# Shaping an antibody against a DM13 domain

How does an antibody grip a surface that mixes water-shy rings with charged side chains and bare backbone? This site on a DM13 domain-containing protein from Gemmatimonas presents prolines, aromatic residues, glycines and arginines across its loops and strands. A binder has to cover nonpolar surface without stranding polar groups.

Target sequence: MRLIRSIGTLALGVVAACSNAEPPMAPNATPVAPDGSLPNGTGVTASFTRTGYNVTGTATLVIDKGVAQLDFSPDFTIASTPGPFVYLNTDANPNRGQPLRVAALRARTGAQRYTFQVPAGVRYTHVIIWCDPFNVGMAQAVIPPTS

Starting antibody Fv: VH: EVQLVESGGGLIQPGGSLRLSCVVSGFTDSPYYMSWIRQAPGKGLEWVSVIFHNGITSYADSVKGRFTISRDSSQNTLYLQMNSLRAEDTAVYYCARDQEDPYAWGQGTLVTVSS VL: DIQMTQSPSPLSASVGDRVTITCQASQDIGSYLNWYQQKPGKAPKLLIHDASTLEAGVPSRFSGSGSGTDFTFTISSLQPEDIATYYCQQLESSSLTFGGGTKVEIK

Predicted complex (target, then binder):
């Protein structure tokens, strides 16, 4: 995972990188579990809500045997920012909790799918879209507790 | 539907200061980011600075330490404070809003720095 | 800073020609690239965002493609009103840099 660092010294014009510790990158975008199978199940669906930018659509997350499949709905849209990036996390802010960097956002509109491995023992509660270069929140989908 | 109008340009001597303003109208109060971009006469576009709704800023290396981007609390007016001006800062200065269909630019304000 | 290199500059073509402009980034920018048109004496206008997505109201003769470091902007059949300078801009890093521009002229 690559860090957006936060620098505590404020001079006007200094862009603070977002994280003191680099969140782990999701290893291998290969879409298979350790036994070679794809994630199985219906998944848990949540609506995107803005944390900074207009958004429509839903995220559906399936985690099975250490592999995640994350789908955005066909009506997904999000306002433009530089460098939007997708995270899973246990908190709304990827500078806190147990963030997992998934991938750069593939498109600002339409259905899209992300497949990646997830670490054991983490119960993700948020799908986050984040403006990485500037550490600015864009949108999130909050995963219901029984997912 | 978004309208951006820059003002505050003019003639100034090297080492002087100017403050540019950009008034934004015709938009919702949704969060957005705004930029200053400049174009020296007969030259290409050069990004200068950006500010986000949460106050995060960034600057081109050529202006760091001399220019300050800011917004008023309503986020309807963008400012560029330009200090220690140099001849190479001579340009038309545009303000631009992030894409909120469509991406909008102002018509620009000319800053001339000459002795 | 990410350096953006455009070519050719300048470019002369006839009405009806296919025009191709390239933009190369000094490092991988994914698809976070915009294309702008600037006519003489006017503010720039966004034509394409995210490398390939046309803005509303932009004629379909304009298109964009590419990802990573190599990007292409195409006018499928050049019209007289397309005389302008075209710029790419990367939106991957914190320094939002532009390419040097390509002036398109009619022969």
């Amino acid at each position: 995972m690559r860090l957006i660092r936060s620098i505590g010294t404020l001079a006007l014009g200094v862009v603070a990188a977002c994280s003191n510790a680099e969140p782990p990158m999701a290893p291998n975008a290969t879409p298979v579990a350790p036994d070679g199978s794809l994630p199985n199940g219906t998944g848990v669906t949540a609506s995107f809500t803005r944390t900074g930018y207009n958004v429509t659509g839903t995220a559906t997350l399936v985690i099975d045997k250490g592999v995640a499949q994350l789908d955005f709905s066909p009506d997904f849209t999000i306002a433009s920012t530089p460098g939007p990036f997708v995270y899973l996390n246990t908190d709304a802010n990827p500078n806190r909790g147990q963030p997992l960097r998934v991938a750069a956002l593939r498109a600002r509109t339409g259905a899209q799918r992300y497949t990646f491995q997830v670490p054991a023992g983490v119960r993700y509660t948020h799908v986050i879209i984040w403006c990485d270069p500037f550490n600015v929140g864009m949108a999130q989908a909050v995963i219901p507790p029984t997912s | 539907e978004v309208q951006l109008v820059e003002s505050g340009g003019g003639l100034i001597q090297p080492g002087g200061s100017l403050r540019l303003s950009c008034v934004v109208s015709g938009f919702t109060d949704s969060p957005y980011y705004m930029s200053w971009i400049r174009q020296a006469p007969g030259k290409g576009l050069e990004w200068v600075s950006v500010i986000f709704h949460n106050g995060i800023t960034s600057y081109a290396d050529s202006v760091k330490g001399r220019f300050t981007i800011s917004r008023d609390s309503s986020q309807n007016t963008l400012y560029l404070q330009m200090n220690s001006l140099r001849a190479e800062d001579t340009a038309v200065y545009y303000c631009a809003r992030d894409q909120e269909d469509p991406y909008a630019w102002g018509q620009g304000t000319l800053v001339t720095v000459s002795s | 800073d990410i350096q953006m290199t455009q070519s050719p500059s300048p470019l002369s073509a006839s009405v009806g020609d296919r025009v191709t402009i390239t933009c190369q980034a000094s490092q991988d920018i994914g698809s976070y690239l915009n294309w702008y048109q600037q006519k003489p004496g006017k503010a720039p206008k966004l034509l394409i965002h995210d490398a390939s997505t046309l803005e509303a109201g932009v004629p379909s003769r304009f298109s964009g493609s590419g990802s990573g470091t190599d990007f292409t902007f195409t006018i499928s059949s050049l019209q007289p009103e397309d005389i302008a300078t075209y710029y790419c801009q990367q939106l991957e890093s914190s320094s939002l840099t532009f390419g040097g521009g390509t002036k398109v002229e009619i022969k």

Every structure and binding outcome here is computed, not measured. Numbering runs sequentially along each chain, without an antibody scheme. Binder residues are marked heavy or light, and unmarked residues belong to the target. The starting design is the first lead.

## 1. Heavy I56L and light E92W

Heavy I56 in CDR-H2 grazes F134 and V136, while light E92 in CDR-L3 grazes G83 and P133. The double variant is predicted to bind less avidly than the current lead and is dropped. It yields no reliable pose, so contacts cannot show which swap is responsible.

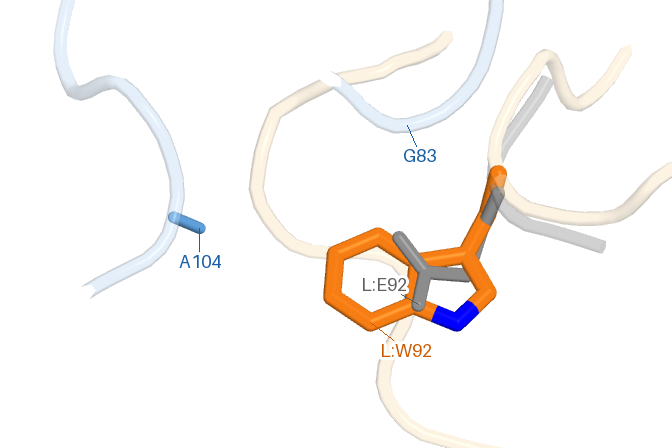
Light E92W is overlaid on the earlier pose near G83 and A104, with the old side chain gray, the new one orange and target residues blue. Dashes in these pictures mark polar contacts in a single prediction; some don't hold up in repeat predictions, and the text doesn't count them.

## 2. Heavy H53N

Heavy H53 in CDR-H2 rests against Y53. The computed result is much weaker binding, so histidine stays. The variant has no dependable pose, but asparagine plausibly lacks the flat ring that suits a tyrosine partner.

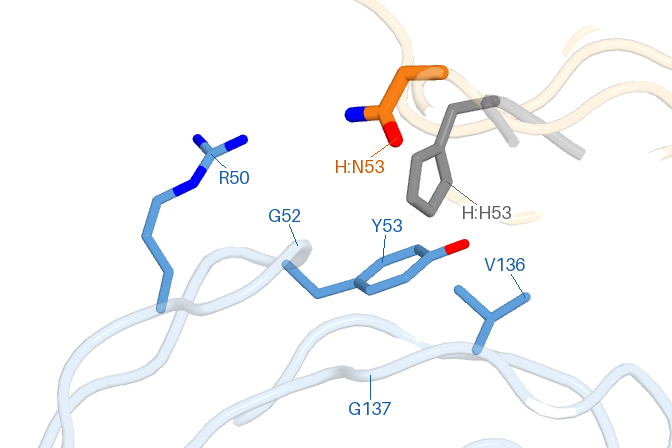
Heavy H53N is shown with R50, G52, Y53 and V136.

## 3. Heavy F52L

Heavy F52 in CDR-H2 nestles among P82, C131, F134 and V136. Taken alone, this swap is expected to loosen binding, and it is not kept. The pose is uncertain, though leucine probably covers this patch less fully than a broad ring.

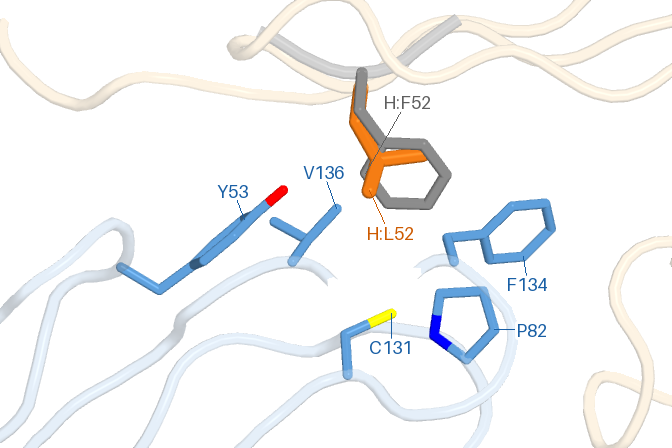
Heavy F52L is overlaid on the earlier pose beside P82, C131, F134 and V136.

## 4. Light L91N

Light L91 in CDR-L3 leans on P82, and its backbone hydrogen-bonds to that of G83. Once asparagine is introduced, the antibody becomes a far weaker predicted binder, so leucine remains. No convincing pose emerges. Asparagine could offer the same backbone bond, which points to lost nonpolar contact with proline.

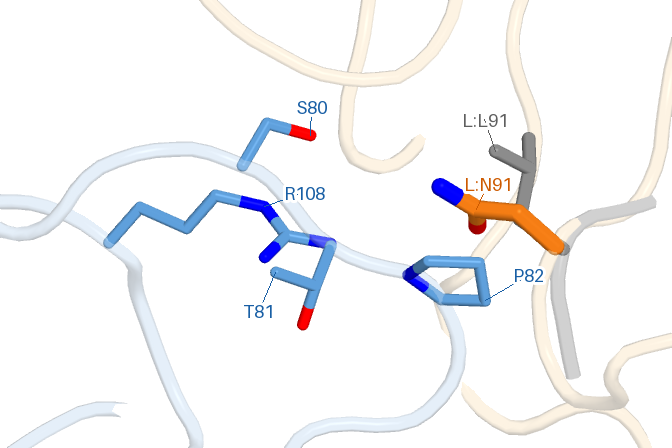
Light L91N is overlaid on the earlier pose near S80, T81 and P82.

## 5. Heavy P31N and heavy V50L

Heavy P31 in CDR-H1 only brushes R50, G52 and Y53, while heavy V50 in CDR-H2 contacts F134. This variant is predicted to bind far more avidly and becomes the current lead.

The pose shifts. Heavy N31 lies against G52 and hydrogen-bonds to its backbone, and heavy L50 keeps the F134 contact. Heavy F52 also reaches Y53, and light H49 meets R108. Asparagine supplies hydrogen-bond donors that proline lacks, and leucine may fill space better than valine, but their contributions cannot be separated.

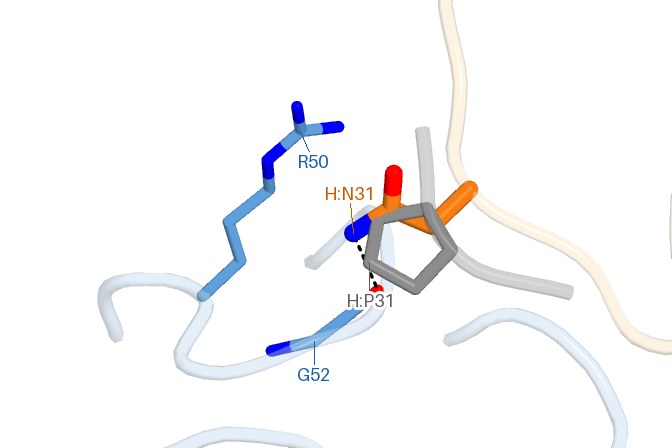
Heavy P31N is shown with R50 and G52.

## 6. Light D28E

Light D28 in CDR-L1 has no lasting target contact. Computed binding is essentially unaltered, and the current lead stands. Glutamate finds no steady partner either, so extending the same charge probably matters little.

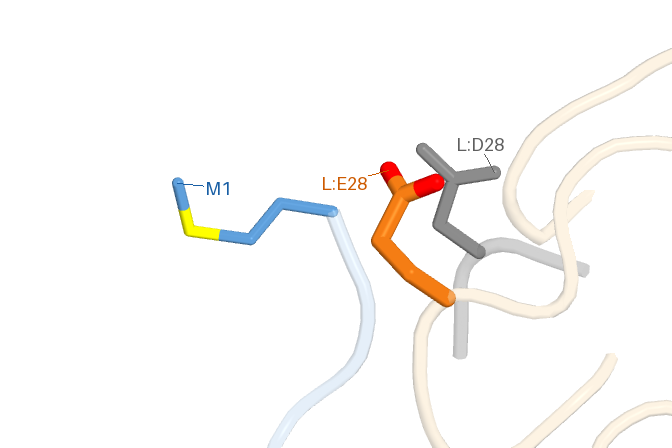
Light D28E is shown with M1.

## 7. Heavy N31P and heavy Q99D

Heavy N31 touches G52 and bonds to its backbone, while heavy Q99 in CDR-H3 has no steady target partner. Together, these swaps are expected to weaken binding, and neither is kept.

Neither new residue holds a target contact, although light Y32 gains a hydrogen bond to the L105 backbone. Losing the G52 bond is a plausible cause, but the added negative charge could contribute.

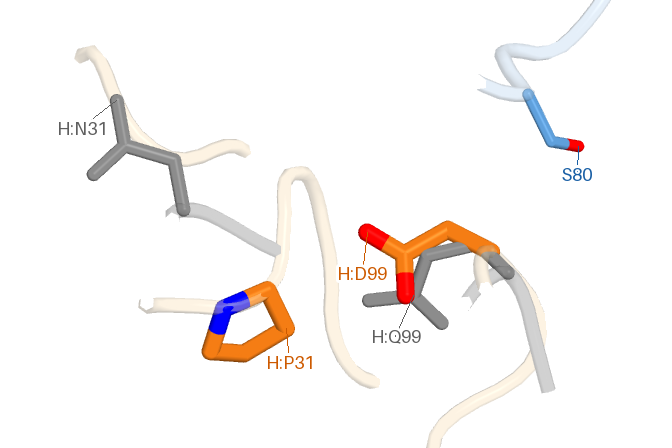
Heavy N31P and heavy Q99D are shown with S80, the old binder overlaid on the new pose.

## 8. Light G30Y and light S94N

Light G30 in CDR-L1 makes no consistent contact, and light S94 in CDR-L3 touches F134. With both swaps, the antibody becomes a tighter predicted binder and takes over as the current lead.

In a shifted pose, light Y30 covers F85 and A104, and light N94 meets P133 as well as F134. Light Y32 gains a bond to the L105 backbone, while light H49 lets go of R108. Both larger side chains may bury more nonpolar surface, so either could drive the gain.

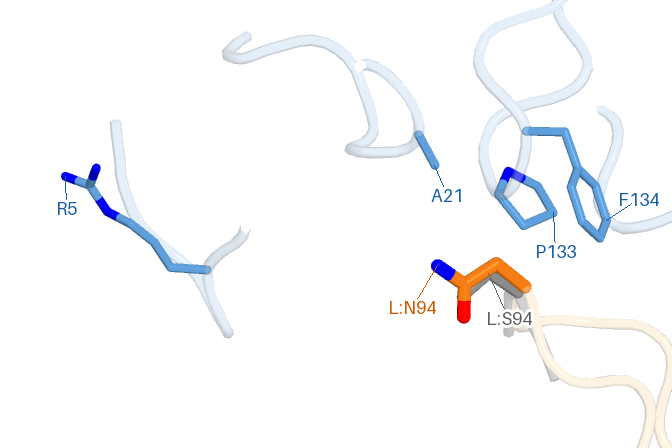
Light S94N is shown with P133 and F134.

## 9. Heavy F52Y and heavy Y103I

Heavy F52 now contacts Y53, C131, F134 and V136, and heavy Y103 in CDR-H3 hydrogen-bonds to S80. The variant is predicted to bind less avidly than the current lead and is set aside.

Heavy Y52 keeps the same partners, but heavy I103 loses S80 and heavy I56 leaves V136. The cost could come from the missing bond, a hydroxyl in nonpolar surroundings, or both.

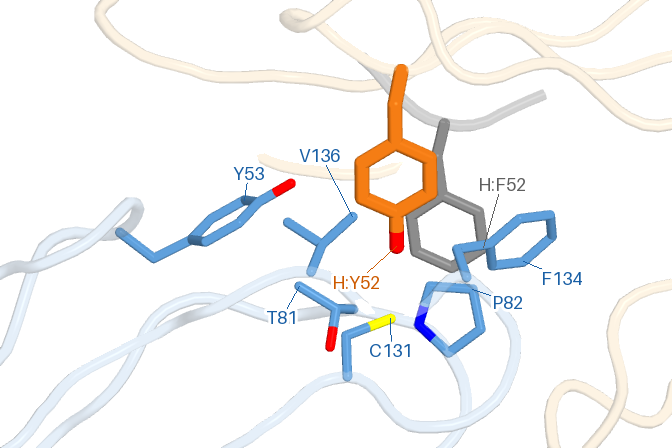
Heavy F52Y is shown among Y53, C131, F134 and V136.

## 10. Heavy L50Y

Heavy L50 sits against F134. Computed binding is much weaker with tyrosine, so leucine stays. There is no trustworthy pose to inspect, but the rigid, larger ring may not fit.

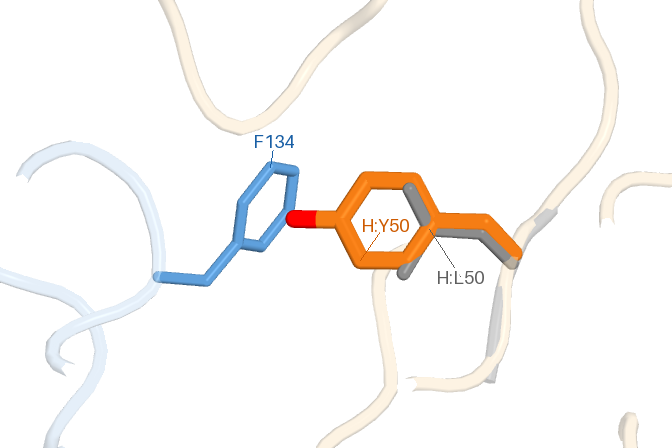
Heavy L50Y is overlaid on the earlier pose beside F134.

## 11. Heavy Y33N and light Y32F

Heavy Y33 in CDR-H1 rests on P82. Light Y32 in CDR-L1 contacts G83, P84 and A104 and hydrogen-bonds to the P84 and L105 backbones. This variant is expected to bind about as tightly as the current lead, which is retained.

Heavy N33 touches and hydrogen-bonds to Y53 instead, while light F32 gives up the backbone bonds and adds F85. Heavy H53 takes over bonding to G52 from heavy N31, heavy Q99 engages S80 and P82, and heavy F52 loses Y53. These gains and losses may cancel.

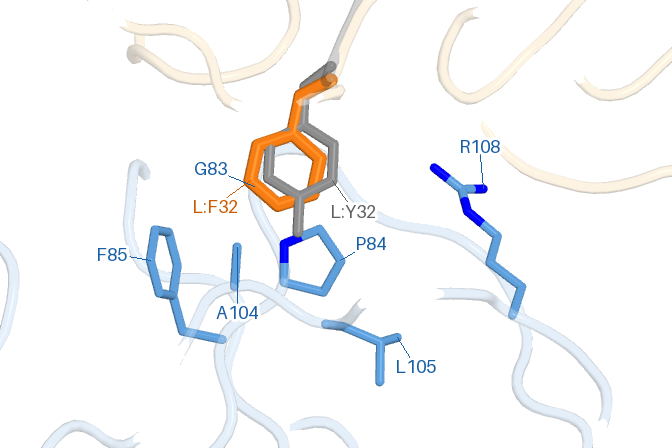
Light Y32F is shown with G83, P84, F85, A104 and L105.

## 12. Heavy I56Y

Heavy I56 lies against V136. Once tyrosine replaces it, the antibody becomes a weaker predicted binder, and the swap is discarded. Heavy Y56 contacts F134 instead, heavy S58 loses F134, and heavy F52 gains P82. The ring may disturb its neighbours while sacrificing isoleucine's fit against valine.

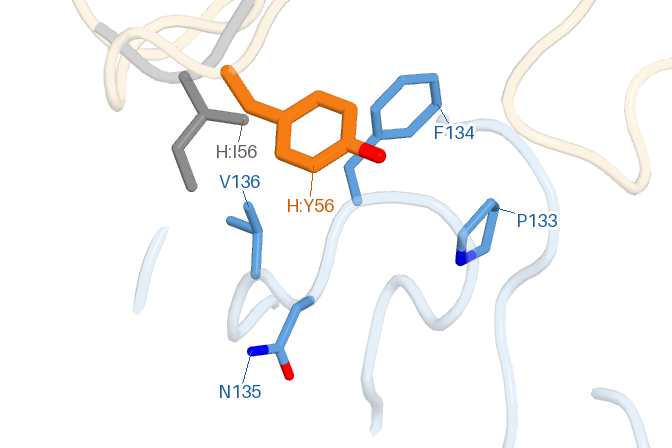
Heavy I56Y is shown with P133, F134, N135 and V136.

## 13. Light N94G

Light N94 contacts P133 and F134. The glycine variant is predicted to bind less avidly, so asparagine remains. Glycine only skims both residues, suggesting that a side chain is needed to cover them.

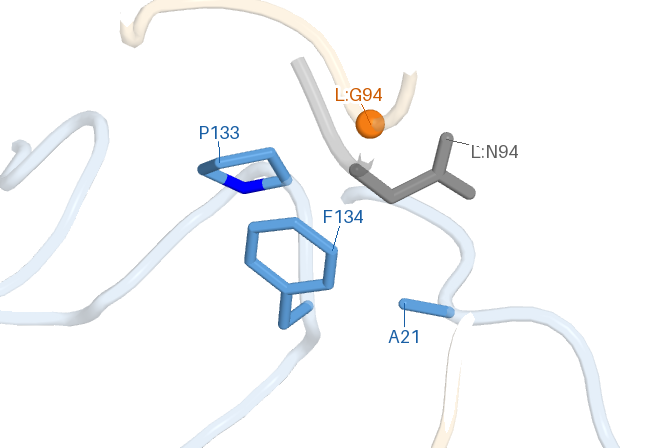
Light N94G is shown with A21, P133 and F134.

## 14. Heavy L50G

Heavy L50 presses on F134. Computed binding is far weaker with glycine, and the current lead holds.

The contact disappears and the pose shifts. Heavy Y33 and heavy I56 abandon P82 and V136, respectively, for F134, which light L96 loses. Glycine probably leaves a cavity where tyrosine overfills the space.

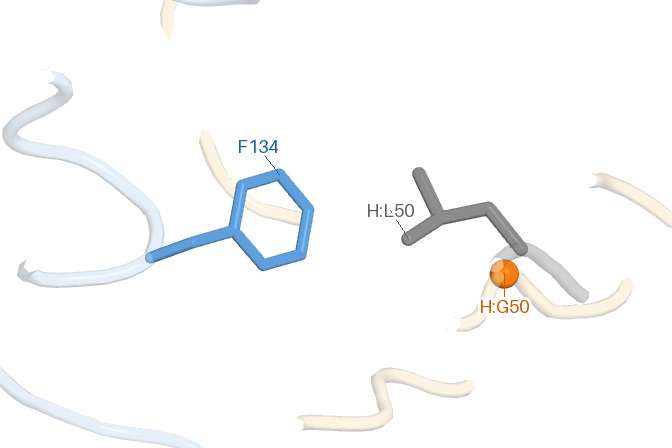
Heavy L50G is shown with F134.

## 15. Light L91F and light N94W

Light L91 contacts P82 and bonds to the G83 backbone, while light N94 touches P133 and F134. Taken together, these swaps are expected to loosen binding greatly, and both are dropped. No reliable pose results. Crowding in CDR-L3 is plausible, but neither ring can be blamed individually.

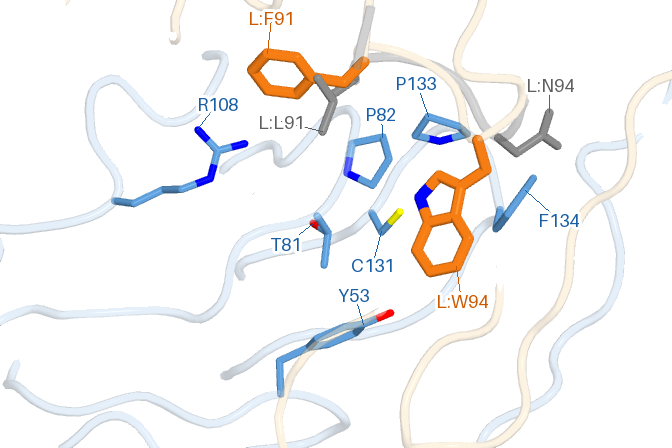
Light L91F and light N94W are shown with P82, P133 and F134.

## 16. Light Y32F

Light Y32 lies over G83, P84 and A104, bonding to the P84 and L105 backbones. With phenylalanine there, the antibody becomes a tighter predicted binder, and the swap is kept.

Light F32 loses those bonds but keeps the packing and adds F85. Elsewhere, heavy Y33 gains T81, heavy F52 gains P82, and heavy E100 forms a salt bridge with R108. The hydroxyl's bonds may not have repaid the cost of shedding water. Variant 11 makes this swap on the same lead, so heavy Y33N probably offsets the benefit there.

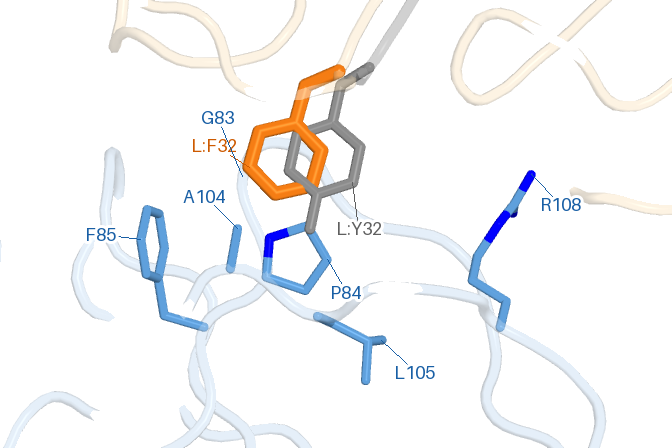
Light Y32F is shown with P84, F85, A104, L105 and R108.

## What this target wants

Variant 16 is the best design overall and is predicted to bind far better than the start. It carries heavy P31N and V50L with light G30Y, Y32F and S94N.

Final sequence: VH: EVQLVESGGGLIQPGGSLRLSCVVSGFTDSNYYMSWIRQAPGKGLEWVSLIFHNGITSYADSVKGRFTISRDSSQNTLYLQMNSLRAEDTAVYYCARDQEDPYAWGQGTLVTVSS VL: DIQMTQSPSPLSASVGDRVTITCQASQDIYSFLNWYQQKPGKAPKLLIHDASTLEAGVPSRFSGSGSGTDFTFTISSLQPEDIATYYCQQLESNSLTFGGGTKVEIK

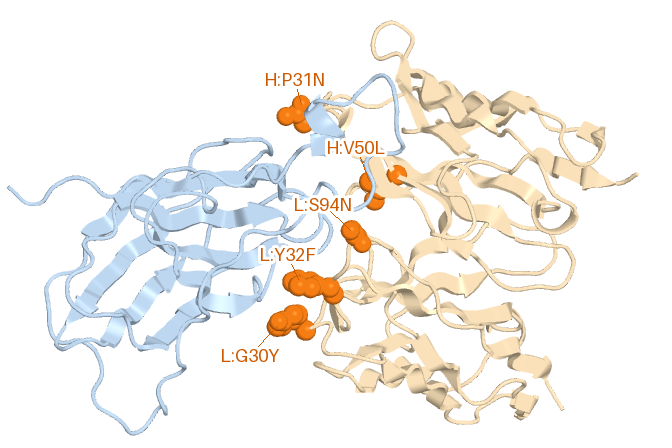
The final complex shows the target in pale blue and the binder in pale orange, with side chains changed from the start as orange spheres.

The predictions favor a closely fitted nonpolar core around P82 and F134: leucine at heavy 50 and light 91 and phenylalanine at heavy 52, supported by heavy Y33 and light L96. Beside P84, F85 and A104, they prefer phenylalanine to tyrosine at light 32. Light Y30 extends that patch, although its contribution is never isolated.

Around this core, the favored design has histidine at heavy 53 against Y53, isoleucine at heavy 56, and a modest side chain such as asparagine at light 94. Heavy N31 bonds to R50 and the G52 backbone. Acidic residues meet the arginines, heavy D29 pairing with R50 and both heavy E100 and light D50 with R108, though no swap tests these bridges.

The predictions argue against glycine at heavy 50 or light 94, tyrosine at heavy 50 or 56, asparagine at light 91, and removing the rings at heavy 52 or 53. At this site, a close fit appears to matter more than added bulk or preserving every hydrogen bond.